Side-chain swaps in an antibody Fv against the XRE-family HTH domain of a Lachnospira DNA-binding transcriptional regulator

Target: MNQQIGKRIKQLRTEKDLSREDLALKIGISTAQLYRIETKGANFSTETLIELCKYFNVDSNYILDGVITDYFIKNKIKDIINDWI

Starting Fv (heavy chain H: and light chain L:, each numbered sequentially): VH: DVQLQESGPSLVKPSQTLSLTCSVTGDLITNDLRSWIRKFPGNRLEYMGYVLGDGYTFYNPSLKSRISITRDTSKNQYYLDLNSVTTEDTATYYCANDQMEYWGQGTLVTVSA VL: DIVLTQSPATLSVTPGNSVSLSCRASQSVERHLHWYQQKSHESPRLLIKYATTLHSGIPSRFSGSGSGTDFTLSINSVETEDFGMYFCQQSYSDPSTFGGGTKLEIK

Co-folded model of the target and the binder:
């Protein structure tokens, strides 16, 4: 279960070309802790979950359960449109 | 059954570089966070730094200008280099995995003229 | 750096009695607090991970409690093999840090 959460967090990060160090700084945890979350399915706080949702502009349903919601789709479309130059 | 073992010189002169090897068996060094810790006389432990599976390194700021952690994945070994040592670097040096579930036996390094 | 303060520095106990060792962090480490035992001439041994989880192979007389800034290692009915040094360690923030240790010795 937690392994899939970590995999989704890693996918979100790599899609934006962020290093673990960069994301860890932005969400307020250590690089080692982000490594554990992504690769070992380590637990993390609700505060960390909130920061992940804010930074990636996704809801907790996606991170926790992998559920693709209307909110997730809208934000992905918005990101695609913003990246077209 | 993961095993770690430190090796290197037990005596280093001041101003030289302390160099240690951690040999790992039972797991690939790229599968876990790999760290160096030292214990000073008087039972004070200091976390020195780590290397991740992707090669990212973190060094304790207290050592940042002097420390280097490198690895050789073909030998399944990772290394500590500590430059410009003084007698205050005399300690027992340990390698360990993440969460320090596995520790090497430790190697005492004495810095003395 | 997050400072971990262990107390007492030395704890004398008669085998069979129970003890509690304290570790206090200078700021919250949530549950990222781990306990180690180190006997003379040995490497540290992990006892408790994430404040409360007993590591595999560790006797059930060891237990951990706490979160945030205040943590306790408890040893129920101390045995002669338990004497030695005990360290807490936080993995919440880089650099990871250790407490100064508590020496558990025979009274």
């Amino acid at each position: 279960m937690n392994q899939q959460i970590g995999k989704r967090i890693k996918q979100l990060r790599t899609e934006k070309d962020l290093s673990r160090e960069d994301l860890a700084l932005k969400i307020g945890i250590s690089t080692a802790q982000l490594y554990r979350i992504e690769t070992k399915g380590a637990n993390f706080s609700t505060e960390t979950l909130i920061e992940l949702c804010k930074y990636f502009n996704v809801d907790s349903n996606y991170i926790l359960d992998g559920v693709i919601t209307d909110y997730f789709i809208k934000n992905k479309i918005k990101d695609i449109i913003n990246d077209w130059i | 059954d993961v095993q770690l073992q430190e090796s290197g010189p037990s005596l280093v002169k001041p101003s030289q570089t302390l160099s240690l090897t951690c040999s790992v068996t039972g797991d690939l060094i790229t599968n876990d966070l790999r760290s160096w810790i030292r214990k000073f006389p008087g039972n004070r432990l200091e976390y020195m730094g780590y290397v991740l599976g992707d090669g990212y390194t973190f060094y304790n700021p207290s050592l940042k200008s002097r420390i280097s952690i490198t690895r050789d994945t073909s030998k399944n070994q990772y290394y500590l280099d500590l430059n410009s040592v003084t007698t205050e670097d005399t300690a027992t040096y340990y390698c360990a995995n993440d969460q320090m579930e596995y520790w090497g036996q430790g190697t005492l390094v004495t810095v003395s003229a | 750096d997050i400072v971990l303060t262990q107390s007492p520095a030395t704890l004398s106990v008669t085998p069979g009695n129970s003890v509690s060792l304290s570790c206090r962090a200078s700021q919250s480490v949530e549950r990222h607090l781990h306990w180690y035992q180190q006997k003379s001439h040995e490497s540290p041994r992990l006892l408790i991970k994430y404040a409360t989880t007993l590591h595999s192979g560790i006797p059930s007389r060891f237990s951990g409690s706490g979160s945030g800034t205040d943590f306790t290692l408890s040893i129920n009915s101390v045995e002669t093999e338990d004497f030695g040094m005990y360290f807490c360690q936080q993995s919440y923030s880089d650099p990871s840090t250790f407490g100064g240790g508590t020496k558990l010795e025979i009274k």

Nothing here was measured; all structures and binding effects are computational predictions.

1. The first swap was L:histidine 32 to tyrosine in CDR-L1, where the histidine only grazed target Gln33. The mutant ranked higher and became the current lead. The tyrosine packed against Gln33 and hydrogen-bonded to the target's Asn43 backbone, probably helped by its longer reach. Heavy-chain contacts with target Ala32, Arg36 and Lys40 also appeared.

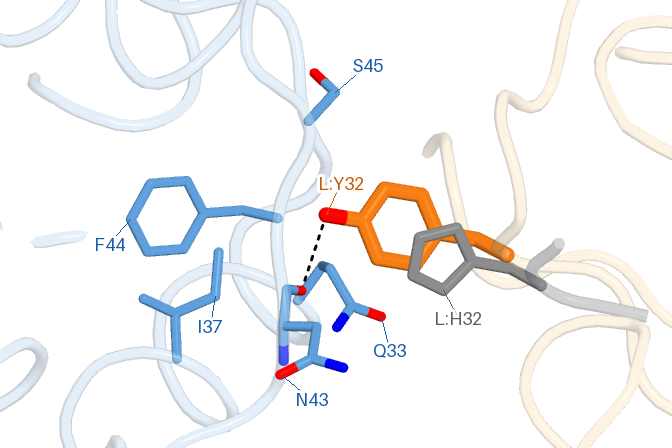
L:histidine 32 to tyrosine, with the old side chain gray, the new one orange and target residues, including Gln33 and Asn43, blue. Here and below, any dashes link polar atoms that lie close in one sampled model; the text follows the consensus of the predictions, so the two can differ.

2. L:arginine 31 to glutamine (CDR-L1) came with L:tyrosine 92 to isoleucine (CDR-L3). The arginine had no stable partner, while the tyrosine lay against target Ile29 and hydrogen-bonded to the Gly28 backbone. The predicted effect was positive, and both swaps were kept. L:Ile92 gave up the Gly28 bond but preserved the Ile29 packing and a backbone-to-backbone bond with target Ser30, while L:Gln31 brushed target Ser45. An aliphatic partner may suit Ile29, but neither swap can be credited alone.

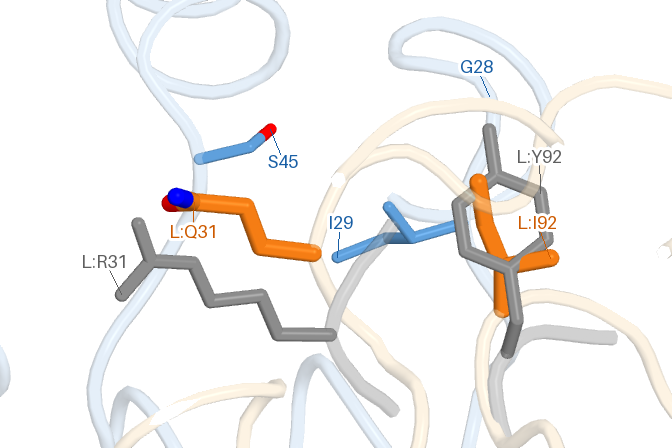
L:arginine 31 to glutamine and L:tyrosine 92 to isoleucine, with target Gly28, Ile29 and Ser45.

3. This mutant combined H:tyrosine 50 to leucine (CDR-H2) with L:aspartate 94 to arginine (CDR-L3). The tyrosine touched target Ala32 and hydrogen-bonded to its backbone; the aspartate touched target Ser30 and bonded to the Thr31 backbone. The pair ranked far lower. No reliable binding pose emerged, and losing either hydrogen bond could have been responsible.

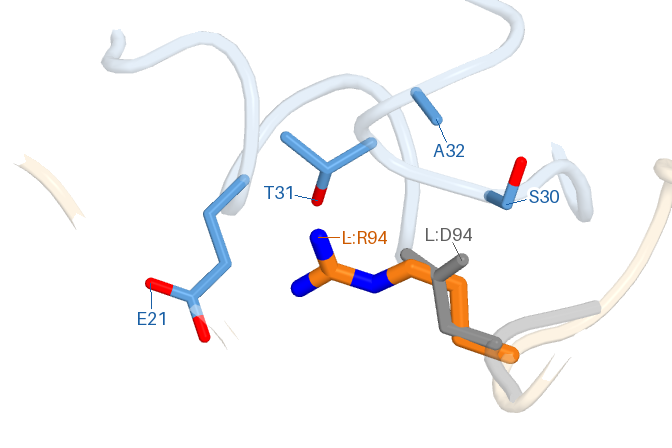
L:aspartate 94 to arginine, overlaid on the earlier pose near target Ser30 and Thr31.

4. H:aspartate 32 to serine changed a CDR-H1 residue that formed a salt bridge with target Lys40. It was predicted to boost binding and joined the current lead. The serine only skimmed target Tyr35 and Lys40, and H:Asp98 lost its own Lys40 salt bridge, but the backbones of H:Asn31 and H:Gly53 gained hydrogen bonds to Lys40 and Tyr35, respectively. A smaller, neutral residue may have let these loops settle closer.

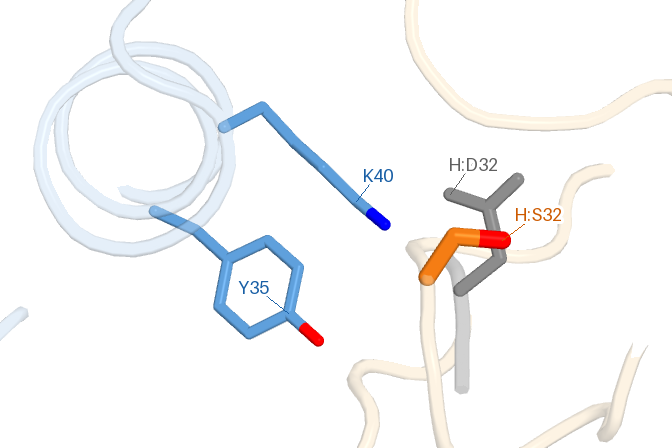
H:aspartate 32 to serine beside target Tyr35 and Lys40.

5. L:glutamate 30 to tyrosine (CDR-L1) was paired with L:isoleucine 92 to threonine. The glutamate hydrogen-bonded to target Ser45 and sat against the like-charged Glu47; the isoleucine touched target Ile29. This mutant was inferior by the score and was dropped. L:Tyr30 still touched Ser45 and Glu47 but lacked the hydrogen bond, and L:Thr92 kept only the backbone bond to target Ser30. Those losses may have outweighed any relief of charge repulsion.

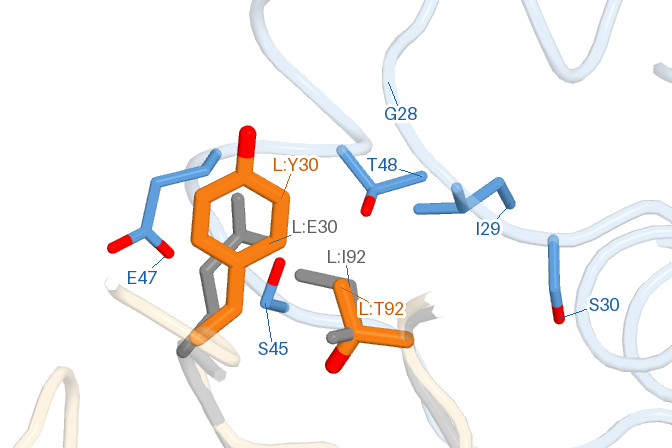
L:glutamate 30 to tyrosine and L:isoleucine 92 to threonine, with target Ile29, Ser30, Ser45 and Glu47.

6. L:tyrosine 32 to histidine restored the starting residue. In the current lead, the tyrosine nestled among target Ile29, Gln33, Phe44 and Ser45, hydrogen-bonding to Thr48 and the Ser45 backbone. The reversion ranked far worse and could not be placed with confidence. Histidine was probably too short to span those contacts.

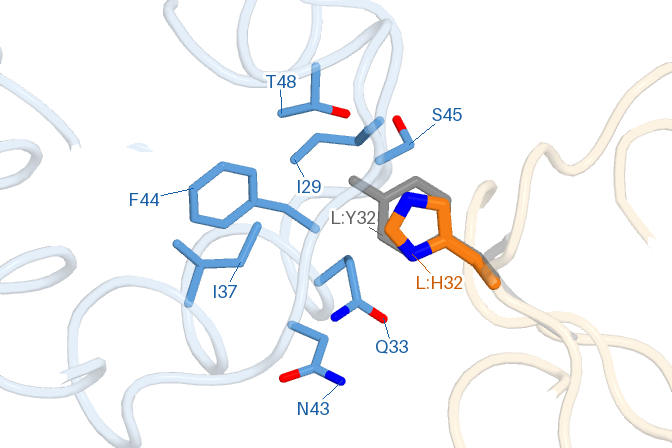
L:tyrosine 32 to histidine, overlaid on the earlier pose near target Gln33, Ser45 and Thr48.

7. H:leucine 52 to lysine altered a CDR-H2 residue resting on target Tyr35. The predicted effect was strongly negative. The model gave no dependable pose; plausibly a flexible, charged chain was a poor substitute for leucine against the aromatic ring.

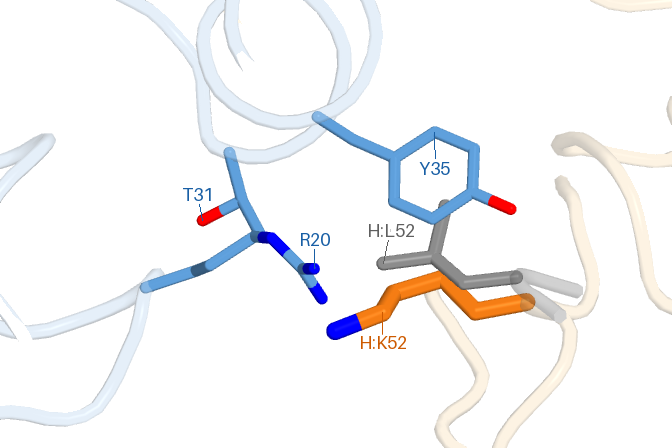
H:leucine 52 to lysine, superimposed on the earlier pose with target Arg20, Thr31 and Tyr35.

8. H:serine 32 to glycine removed a side chain in light contact with target Tyr35 and Lys40. The mutant ranked about level, so serine stayed. Glycine grazed the same residues, and H:Asp98 regained its Lys40 salt bridge. This suggested that the earlier gain came from removing aspartate more than from adding a hydroxyl.

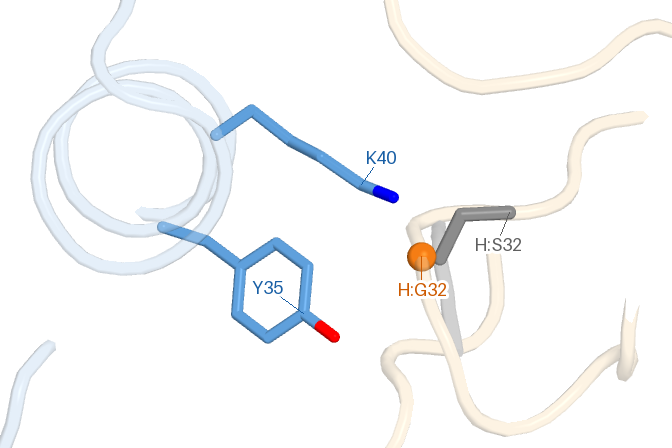
H:serine 32 to glycine beside target Tyr35 and Lys40.

9. H:leucine 52 to phenylalanine and L:isoleucine 92 to tyrosine put rings in place of aliphatic residues touching target Tyr35 and Ile29, respectively. Together they were predicted to diminish binding sharply. H:Phe52 added contacts with target Thr31 and Ala32, and L:Tyr92 recovered the bond to target Gly28, but H:Gly53 lost its backbone bond to Tyr35. The phenylalanine may have displaced CDR-H2, although the two swaps' effects were not separated.

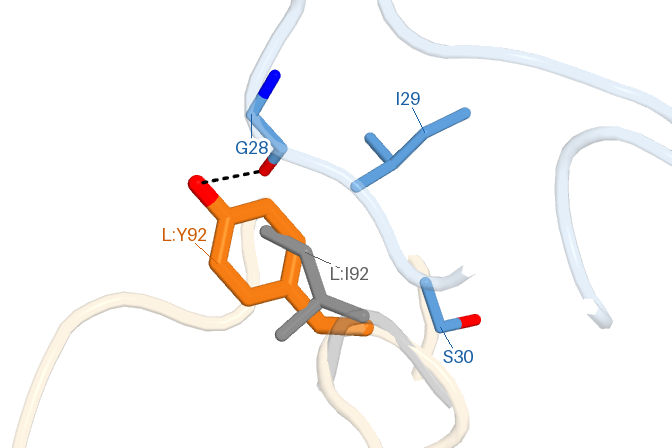
L:isoleucine 92 to tyrosine with target Gly28, Ile29 and Ser30.

10. L:tyrosine 32 to arginine replaced the ring lying among target Ile29, Gln33, Phe44 and Ser45. This mutant ranked far lower, and its pose was uncertain. A positive charge probably fitted poorly in that partly hydrophobic site.

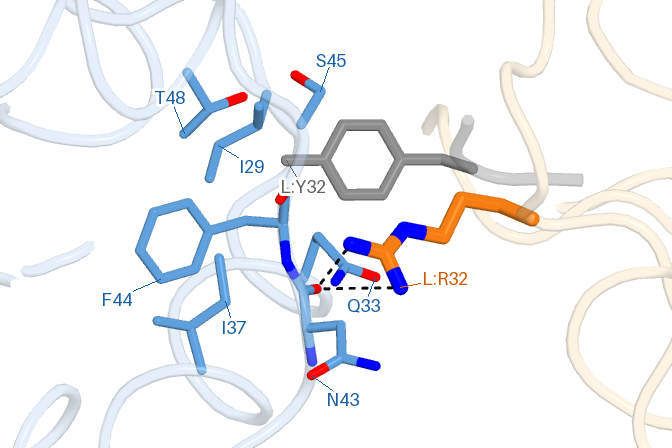
L:tyrosine 32 to arginine with target Ile29, Gln33, Phe44 and Ser45.

11. L:tyrosine 32 to phenylalanine removed only the hydroxyl, from a residue that hydrogen-bonded to target Ser45 and Thr48. By the score it was markedly inferior. No convincing complex was modelled, which suggested that the ring alone was insufficient and that the hydroxyl anchored it.

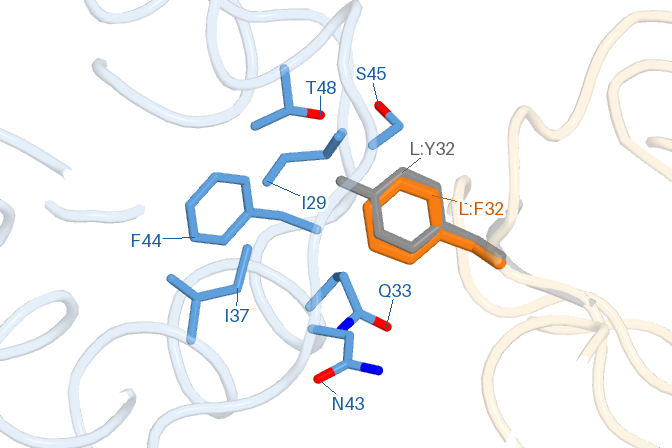
L:tyrosine 32 to phenylalanine, overlaid on the earlier pose near target Phe44, Ser45 and Thr48.

12. H:tyrosine 56 to phenylalanine made the same chemical change in CDR-H2, where the ring leaned on target Glu21 and Thr31. The predicted effect was roughly neutral, and the current lead kept tyrosine. Phenylalanine preserved both contacts, so this hydroxyl seemed dispensable.

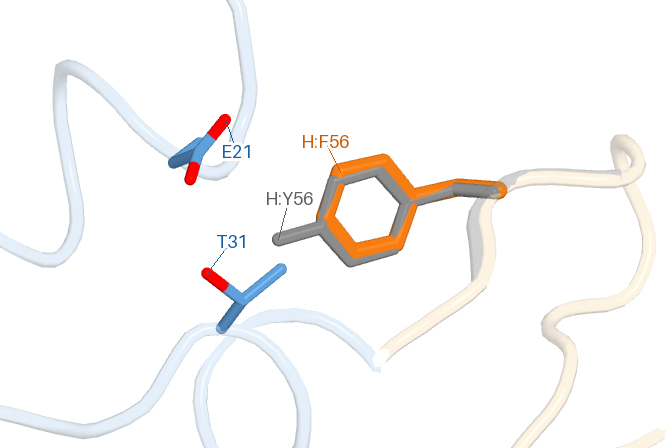
H:tyrosine 56 to phenylalanine beside target Glu21 and Thr31.

13. L:tyrosine 50 to threonine changed a CDR-L2 residue that hydrogen-bonded to target Gln33 and covered Gln33, Ala42 and Asn43. The mutant ranked much worse. Threonine retained only the Asn43 contact, presumably because it was too short to reach the rest.

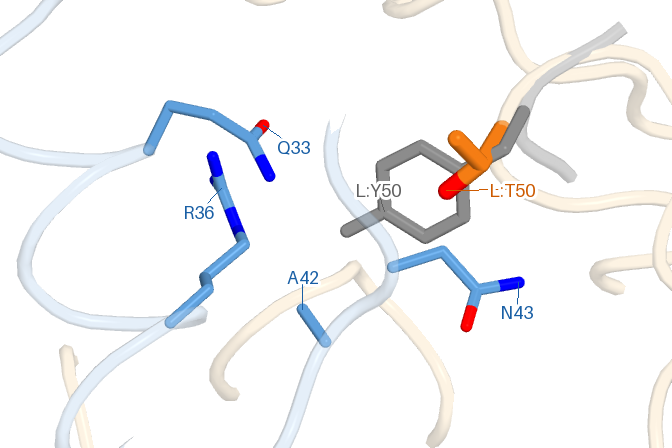
L:tyrosine 50 to threonine with target Gln33, Arg36, Ala42 and Asn43.

14. L:isoleucine 92 to aspartate placed an acid where the binder touched target Ile29 and paired with the Ser30 backbone. It was predicted to diminish binding greatly, and no trustworthy pose resulted. Burying a carboxylate against hydrophobic Ile29 was likely costly.

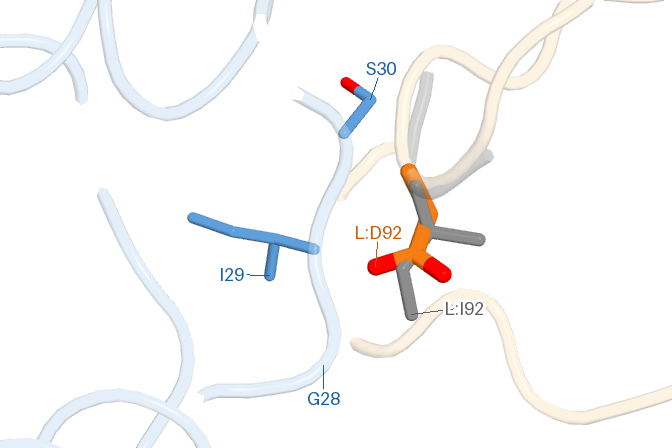
L:isoleucine 92 to aspartate, superimposed on the earlier pose with target Gly28, Ile29 and Ser30.

15. H:leucine 52 to tyrosine revisited the contact with target Tyr35 as a single swap. It ranked far below the current lead, with no well-defined pose. Like the phenylalanine-containing mutant, it hinted that this spot had little room for a ring.

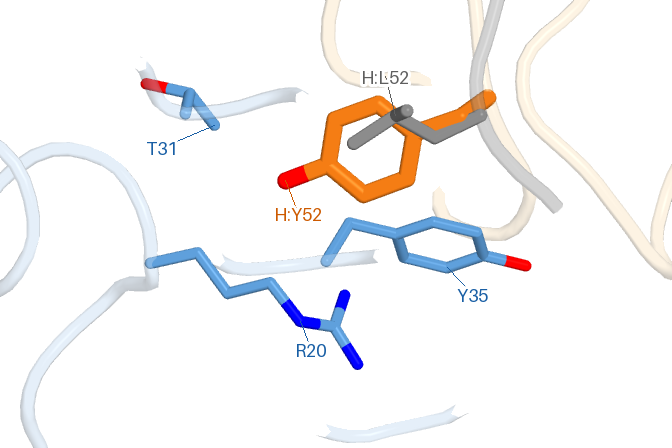
H:leucine 52 to tyrosine with target Arg20, Thr31 and Tyr35.

16. L:tyrosine 32 to glutamine put an amide in place of the phenol that reached target Ile29, Gln33, Phe44, Ser45 and Thr48. A large negative effect was predicted. Glutamine touched only Gln33, while L:Gln31 lost its packing against Ser45 and L:Tyr50 its contacts with target Ala42 and Asn43. The tyrosine apparently helped seat its neighbours too.

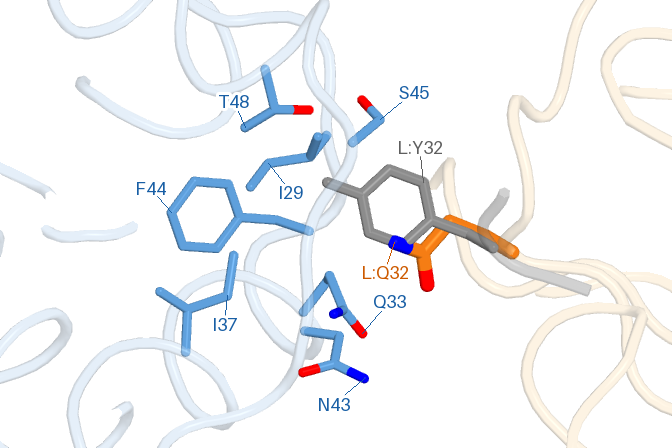
L:tyrosine 32 to glutamine with target Gln33, Asn43, Ser45 and Thr48.

17. L:tyrosine 32 to lysine exchanged the same ring, and its bonds to target Ser45 and Thr48, for a flexible amine. The score placed this mutant far lower. Lysine reached only target Gln33, and L:Glu30 lost its hold on target Ser45 and Glu47. Length without a rigid ring seemed inadequate.

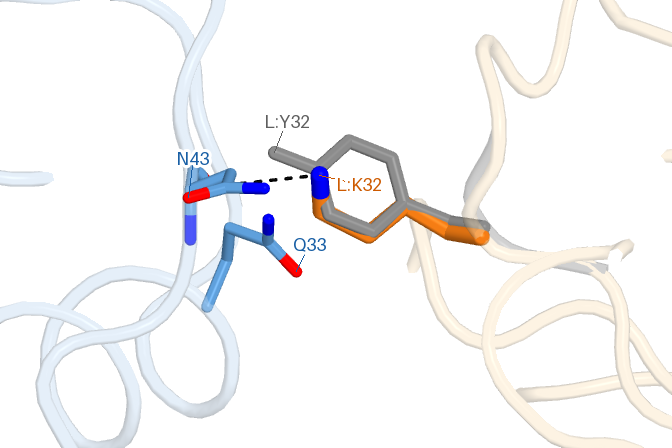
L:tyrosine 32 to lysine near target Gln33 and Asn43, with the old binder overlaid on the new pose.

18. H:tyrosine 50 to arginine replaced the residue that covered target Ala32 and hydrogen-bonded to its backbone. The mutant ranked far worse and yielded no credible pose. Arginine can donate hydrogen bonds, but it probably could not reproduce the phenol's fit over the small, nonpolar alanine.

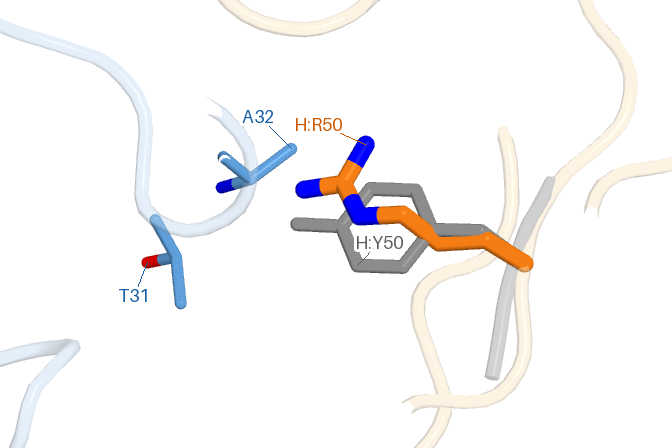
H:tyrosine 50 to arginine, overlaid on the earlier pose near target Thr31 and Ala32.

The best design overall was mutant 4, carrying H:Ser32, L:Gln31, L:Tyr32 and L:Ile92: VH: DVQLQESGPSLVKPSQTLSLTCSVTGDLITNSLRSWIRKFPGNRLEYMGYVLGDGYTFYNPSLKSRISITRDTSKNQYYLDLNSVTTEDTATYYCANDQMEYWGQGTLVTVSA VL: DIVLTQSPATLSVTPGNSVSLSCRASQSVEQYLHWYQQKSHESPRLLIKYATTLHSGIPSRFSGSGSGTDFTLSINSVETEDFGMYFCQQSISDPSTFGGGTKLEIK

It ranked far higher than the starting Fv, and its interface was predicted with moderate confidence.

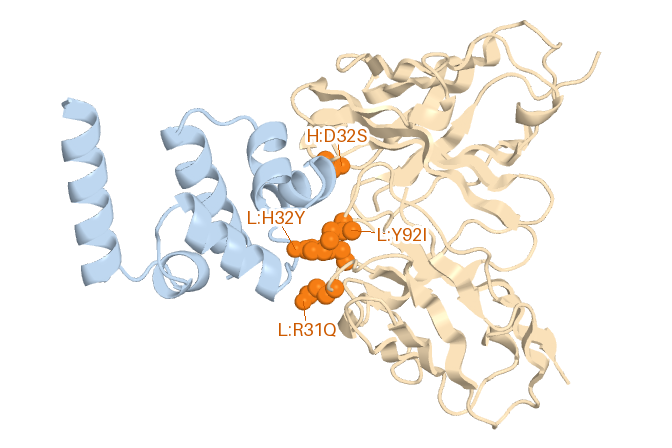
The whole final complex, with the target pale blue, the binder pale orange and side chains that differ from the start as orange spheres.

Against this target, the predictions favor tyrosines that both pack and hydrogen-bond: L:Tyr32 by target Phe44, Ser45 and Thr48, L:Tyr50 by target Gln33, and H:Tyr50 over target Ala32. They also favor medium-sized aliphatic residues, with H:Leu52 against target Tyr35 and, less cleanly isolated, L:Ile92 against target Ile29. Serine or glycine suited H:32, and either tyrosine or phenylalanine served at H:56. The modelled salt bridge from H:Asp54 to target Arg20 was never tested.

The predictions argue against replacing those three anchoring tyrosines, putting charge at H:52 or L:92, enlarging H:52 to a ring, or restoring aspartate at H:32 for the sake of its salt bridge.